Side-chain substitutions in an antibody Fv designed against a cystatin

The target was a cytoplasmic cystatin from Acari: MFASQVRPEVESRAGKTFAEFTPLKYKTQLVNGVNYFIKVRVGADQHIHIRAHKAFSGEVTFSAHQEDKSLEDEIVHFQ

The starting design was an antibody Fv: VH: EVQLVESGGGVVQPGRSLRLSCAASGFTFSKSLMHWVRQAPGKGPEWVAVIAQSPKNKHSADSVKGRFTISRDNSFNTLYLQMNSLGPEDTAVYYCARPDENPGGLSDSDNLDFWGQGTLVTVSS VL: QSVLTQPPSVSGAPGQRVTISCTGSSSNNFFFFFFHWYQQLPGRAPKLLIFDDDERPSGVPDRFSGSKSGTSASLAITGLQTEDEAYYYCQSYDDNFDERVFGGGTKVTVL

The site lay mainly along the target's strands, from P23 to L30 and from V34 to I38, together with K54, F56 and residues near both termini. In the starting model, VH lay against target K27 to V31 and reached F37, F56, V76 and H77, while VL covered the region around Y26, Y36 and K54. Binder residues are marked VH or VL, unmarked residues belong to the target, and numbering is sequential along each chain. Every structure and every effect on binding was computed rather than measured. Each variant was built on, and compared with, the best design so far, called the working design.

1. VH S109->V replaced a CDR-H3 serine that had no lasting contact with the target. Predicted affinity decreased, and the starting design was kept. The valine found no partner either, so the contacts did not explain the loss.

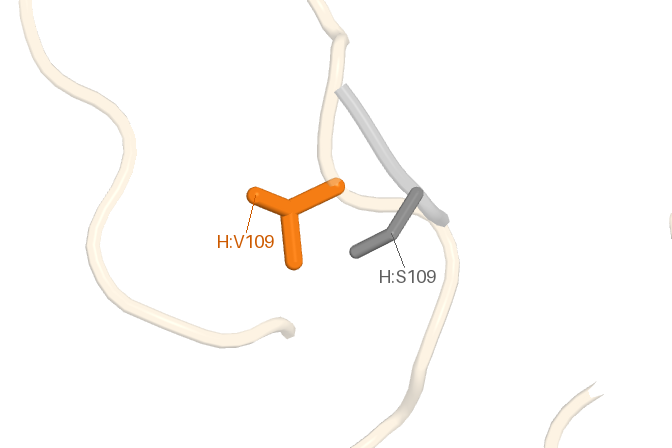
VH S109->V, with the old binder laid onto the new pose, the old side chain gray and the new one orange; target residues, blue in other close-ups, were too distant to draw. Throughout, dashed lines are the polar contacts of just the one model drawn; the discussion ignores those that don't recur across predictions.

2. In VH L106->E + VL D98->F, the CDR-H3 leucine had rested against K27, Q29, F37, V76 and H77. The CDR-L3 aspartate had touched V34, hydrogen-bonded to Y36 and formed a salt bridge with K54. The variant outperformed in silico and became the working design. The glutamate made no stable contact, whereas the phenylalanine lay against V34, K54 and F56. Among other changes, VH D110 reached Y26 and VH S107 lost its backbone bond to T28. Burying an aromatic ring may have outweighed the lost contacts, but neither substitution was tested alone.

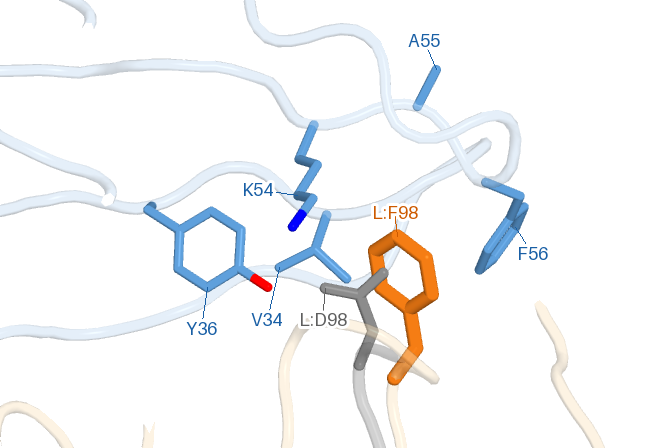
VL D98->F with target V34, Y36, K54, A55 and F56.

3. VH A52->V enlarged a CDR-H2 residue that sat against L30. Computed binding went down, so alanine stayed. The valine still touched L30, and VH H59 joined it, but VH V50 lost that contact and VL F34 lost a backbone hydrogen bond to Y26. The branched side chain probably crowded the space around L30.

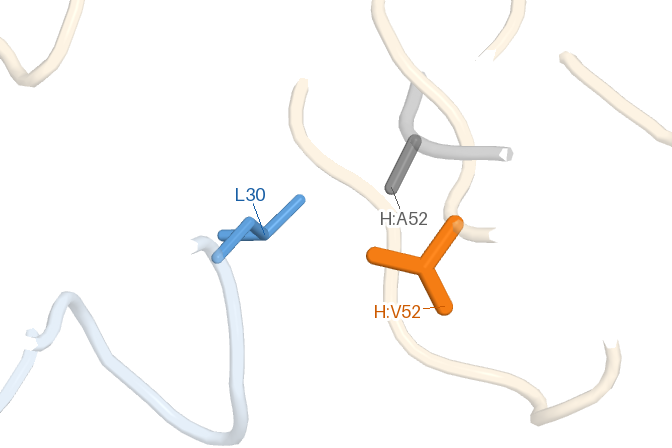
VH A52->V beside target L30.

4. VL D95->A removed a CDR-L3 carboxylate from a residue that held K54 through both a salt bridge and a backbone hydrogen bond. This variant was expected to be a weaker binder and was dropped. Alanine kept the backbone bond, and only the salt bridge disappeared, suggesting that the charge pair itself mattered.

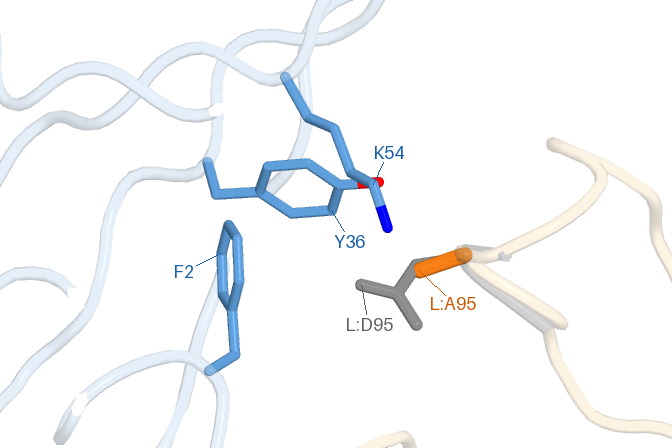
VL D95->A with target F2, Y36 and K54.

5. VL N96->M altered the neighboring CDR-L3 residue, which only grazed K54. Predicted affinity was essentially unchanged, and asparagine was retained. Methionine came no closer to engaging the lysine, so its longer, nonpolar side chain apparently had little to bury against.

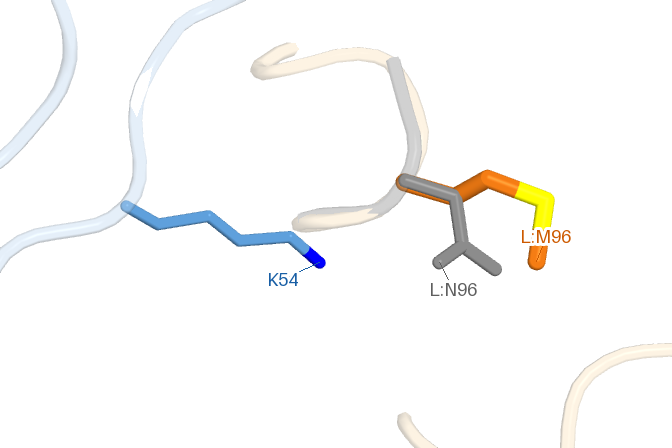
VL N96->M near target K54.

6. VH V50->H + VL F98->L changed a CDR-H2 valine touching L30 and the CDR-L3 ring touching V34, K54 and F56. Computed binding went down sharply, and the pair was discarded. Histidine still met L30 and leucine kept V34 and F56, but the pose shifted, separating VH A52 from L30 and VH D110 from Y26. A bulky polar ring beside L30, the lost cover over K54, or both could have been responsible.

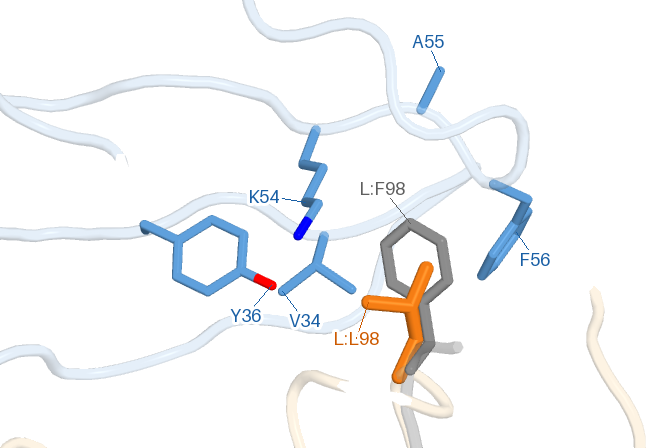
VL F98->L with target V34, Y36, K54, A55 and F56.

7. VL F34->M replaced a CDR-L1 phenylalanine that lay against K25 and Y26 and made a backbone hydrogen bond to Y26. Predicted affinity increased, and this became the working design. Methionine kept both neighbors without the hydrogen bond. The Fv also settled into a new pose, with VH S107 against K27 and F37 and the backbone of VH D108 bonded to that of T28. The gain may have come from this repositioning of CDR-H3 more than from the methionine's own contacts.

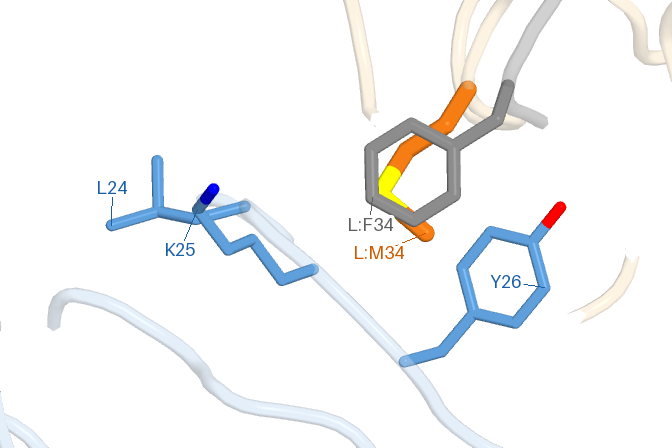
VL F34->M with target L24, K25 and Y26.

8. VH S107->V changed the CDR-H3 serine that now touched K27 and F37. The variant was expected to be a stronger binder and was carried forward. Valine kept those contacts and added V76 and H77, while VH L33 reached L30. A nonpolar, branched side chain probably suited the surface formed by F37 and V76 better than a hydroxyl did, and it recovered much of the patch once covered by VH L106.

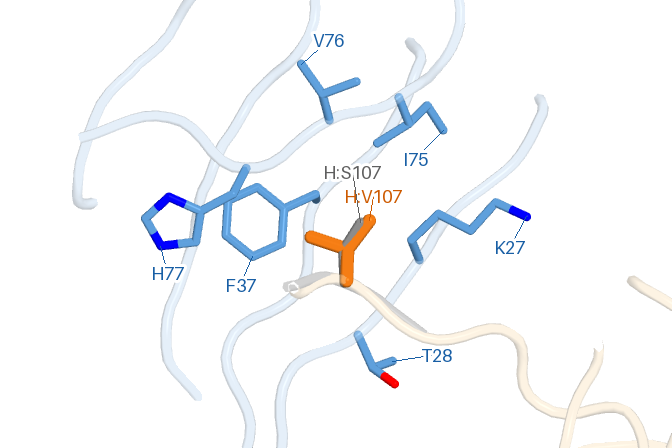
VH S107->V with target K27, T28, F37, I75, V76 and H77.

9. VL F31->L exchanged a CDR-L1 ring that leaned on M1 for a smaller aliphatic group. Computed binding held about level, and the working design stood. Leucine had no persistent contact, while VL F33 gained one with K25. The lost M1 contact was apparently either minor or compensated.

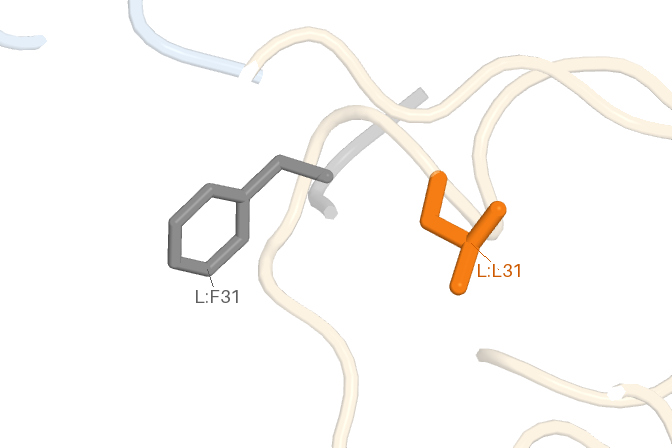
VL F31->L, with the old binder laid onto the new pose and no target residue near enough to draw.

10. VH N57->H replaced a CDR-H2 asparagine lying against L30 and V31. The variant performed about the same in silico and was not adopted. Histidine preserved both contacts and added a hydrogen bond to the V31 backbone. Such a bond must displace bonds to water, which may explain why it brought no net benefit.

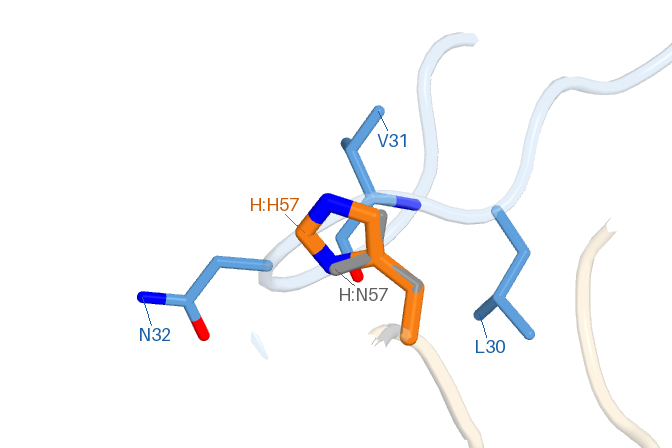
VH N57->H with target L30, V31 and N32.

11. VL Y93->H shortened a CDR-L3 aromatic residue that contacted Y26 and Y36 and hydrogen-bonded to the latter. It underperformed in silico, so tyrosine remained. Histidine made a hydrogen bond to Y26 but no longer nestled against either tyrosine. Although VL F97 picked up Y36, the salt bridge from VL D95 to K54 was lost. The larger ring was probably needed to span the two target tyrosines.

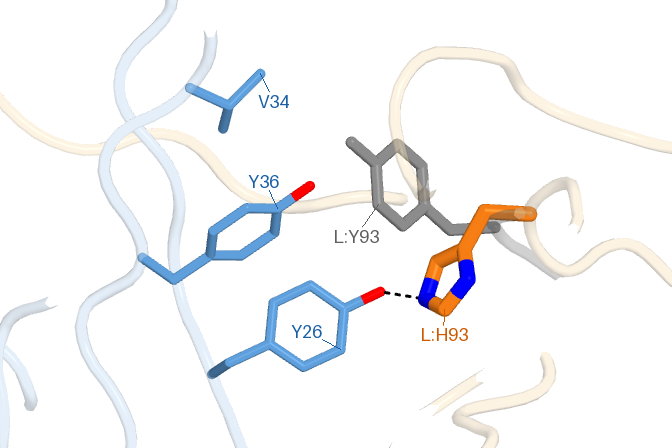
VL Y93->H with target Y26, V34 and Y36.

12. VH D108->L + VL D95->N removed two negative charges, one from the CDR-H3 residue whose backbone bonded to T28 and one from the salt-bridge partner of K54. Predicted affinity decreased greatly, and neither substitution was kept. The backbone bonds survived at both positions and VH P103 reached E74, but the salt bridge vanished. That loss agreed with variant 4, and the larger drop suggested an additional cost from the leucine, though the two effects could not be separated.

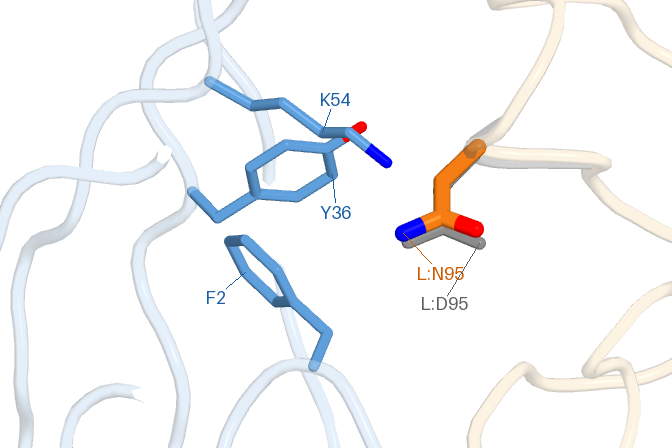
VL D95->N with target F2, Y36 and K54.

13. VH K58->N + VL Y93->V altered a CDR-H2 lysine at the fringe of L30 and F56, along with the tyrosine spanning Y26 and Y36. Computed binding went down, leaving the working design in place. Asparagine made no stable contact and valine merely brushed Y26. VL F97 again met Y36, but K54 lost its contacts with VL D95's charge and VL F98's ring, and VH D108 lost one bond to T28. The resemblance to variant 11 pointed to the missing tyrosine, without excluding a role for the lysine.

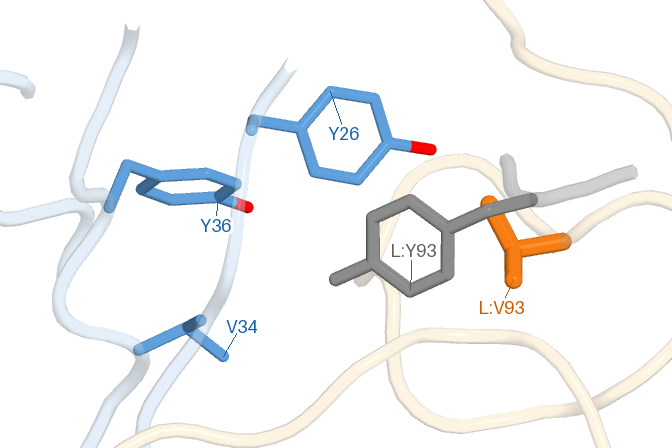
VL Y93->V with target Y26, V34 and Y36.

14. VL M34->F restored the original CDR-L1 residue where methionine touched K25 and Y26. Predicted affinity hardly moved, and methionine was kept. Phenylalanine made the same contacts and regained the backbone bond to Y26. The advantage seen in variant 7 therefore seemed to depend on context: with VH V107 present, either residue served.

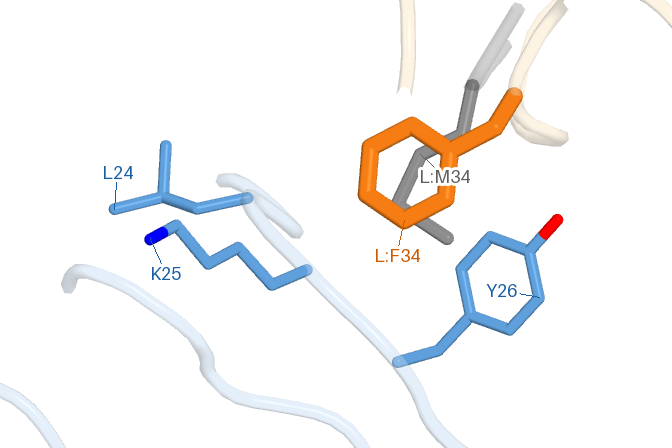
VL M34->F with target L24, K25 and Y26.

15. VH K58->I + VH D108->L made two charged positions nonpolar; the lysine had skimmed L30 and F56, and the aspartate had made backbone bonds to T28. The result was expected to be a weaker binder and was set aside. Both new residues reproduced those contacts, but VH L33 left L30 and VH S109 lost a hydrogen bond to K27. The aspartate may have helped to organize CDR-H3 beside the positive K27, although it was never replaced alone.

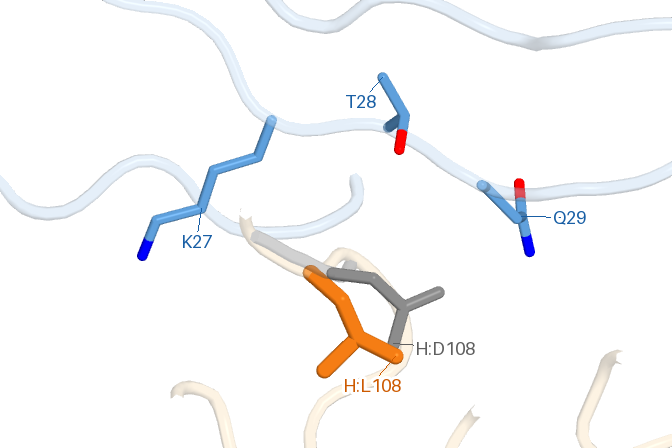
VH D108->L with target K27, T28 and Q29.

16. In VL F32->W + VL N96->L, the CDR-L1 phenylalanine had touched M1 and Y26, and the CDR-L3 asparagine by this stage hydrogen-bonded to K54. Computed binding stayed much the same, and the pair was not carried forward. Tryptophan found no consistent partner, leucine only skirted K54, and VH L33 lost L30. These contacts therefore seemed to contribute little.

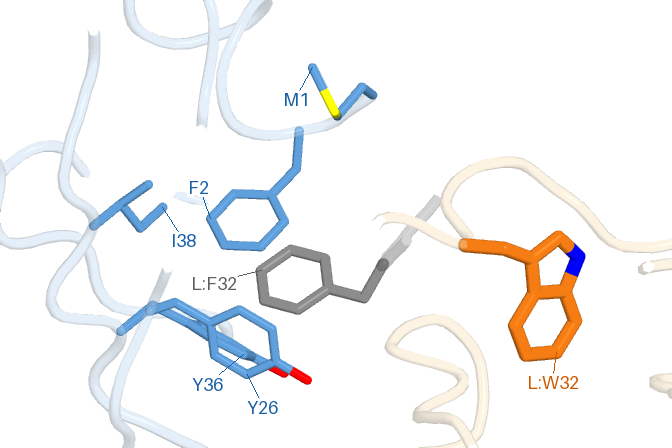
VL F32->W with target M1, F2, Y26, Y36 and I38.

17. VH D110->N + VL F33->L changed a CDR-H3 aspartate that touched and hydrogen-bonded to Y26, and a CDR-L1 ring lying on M1, P23 and L24. The variant underperformed in silico and was rejected. Asparagine bonded to T28 instead, and leucine traded M1 for Y26. VL F30 gained F2, Y26 and Y36, but VH D108 lost one bond to T28 and VH S109 its bond to K27. The disturbed hydrogen bonds of CDR-H3 probably cost more than the new packing repaid, though either substitution could have been the cause.

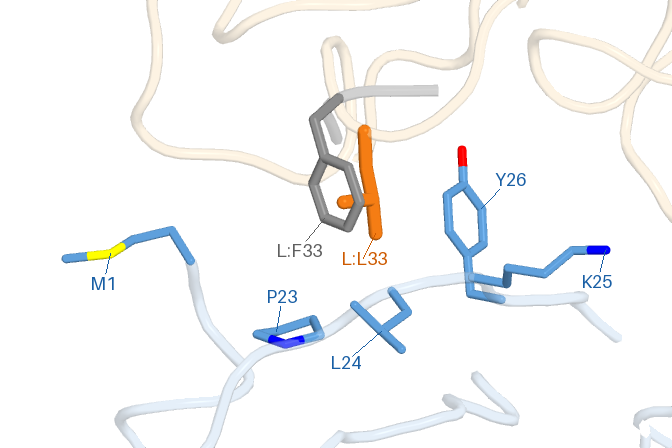
VL F33->L with target M1, P23, L24, K25 and Y26.

The best design overall was variant 8, which carried VH L106->E + VH S107->V + VL F34->M + VL D98->F. It was expected to be a far stronger binder than the starting design, and its interface was modelled with confidence.

Its sequence was: VH: EVQLVESGGGVVQPGRSLRLSCAASGFTFSKSLMHWVRQAPGKGPEWVAVIAQSPKNKHSADSVKGRFTISRDNSFNTLYLQMNSLGPEDTAVYYCARPDENPGGEVDSDNLDFWGQGTLVTVSS VL: QSVLTQPPSVSGAPGQRVTISCTGSSSNNFFFFMFHWYQQLPGRAPKLLIFDDDERPSGVPDRFSGSKSGTSASLAITGLQTEDEAYYYCQSYDDNFFERVFGGGTKVTVL

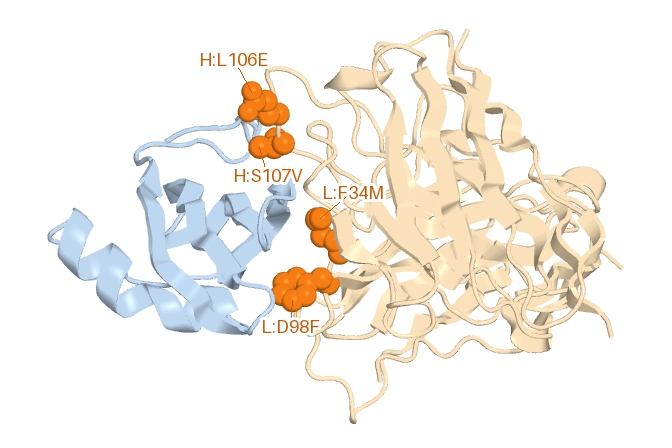
The final complex, with the target pale blue, the binder pale orange and the side chains that differ from the start as orange spheres.

Against this cystatin, the predictions favored nonpolar cover on several patches, joined by a few polar links. They favored valine over serine at VH 107, facing F37 and V76, and tyrosine at VL 93, across Y26 and Y36. At K54 they favored a negative charge from VL D95, with the ring of VL F98 covering V34, K54 and F56, although the evidence for that ring came only from paired substitutions. Compact residues at VH 50 and VH 52 appeared to suit L30. Along the strand from Y26 to T28, the best model used hydrogen bonds from VH D108, VH S109 and VH D110, and every variant that altered one of these residues had lower predicted affinity.

The predictions disfavored added bulk at VH 52, a smaller residue at VL 93 and loss of the charge at VL 95. They were largely indifferent to the substitutions tried at VH 57, VL 31, VL 32 and VL 96, where gaining or losing a contact was not enough to move computed binding.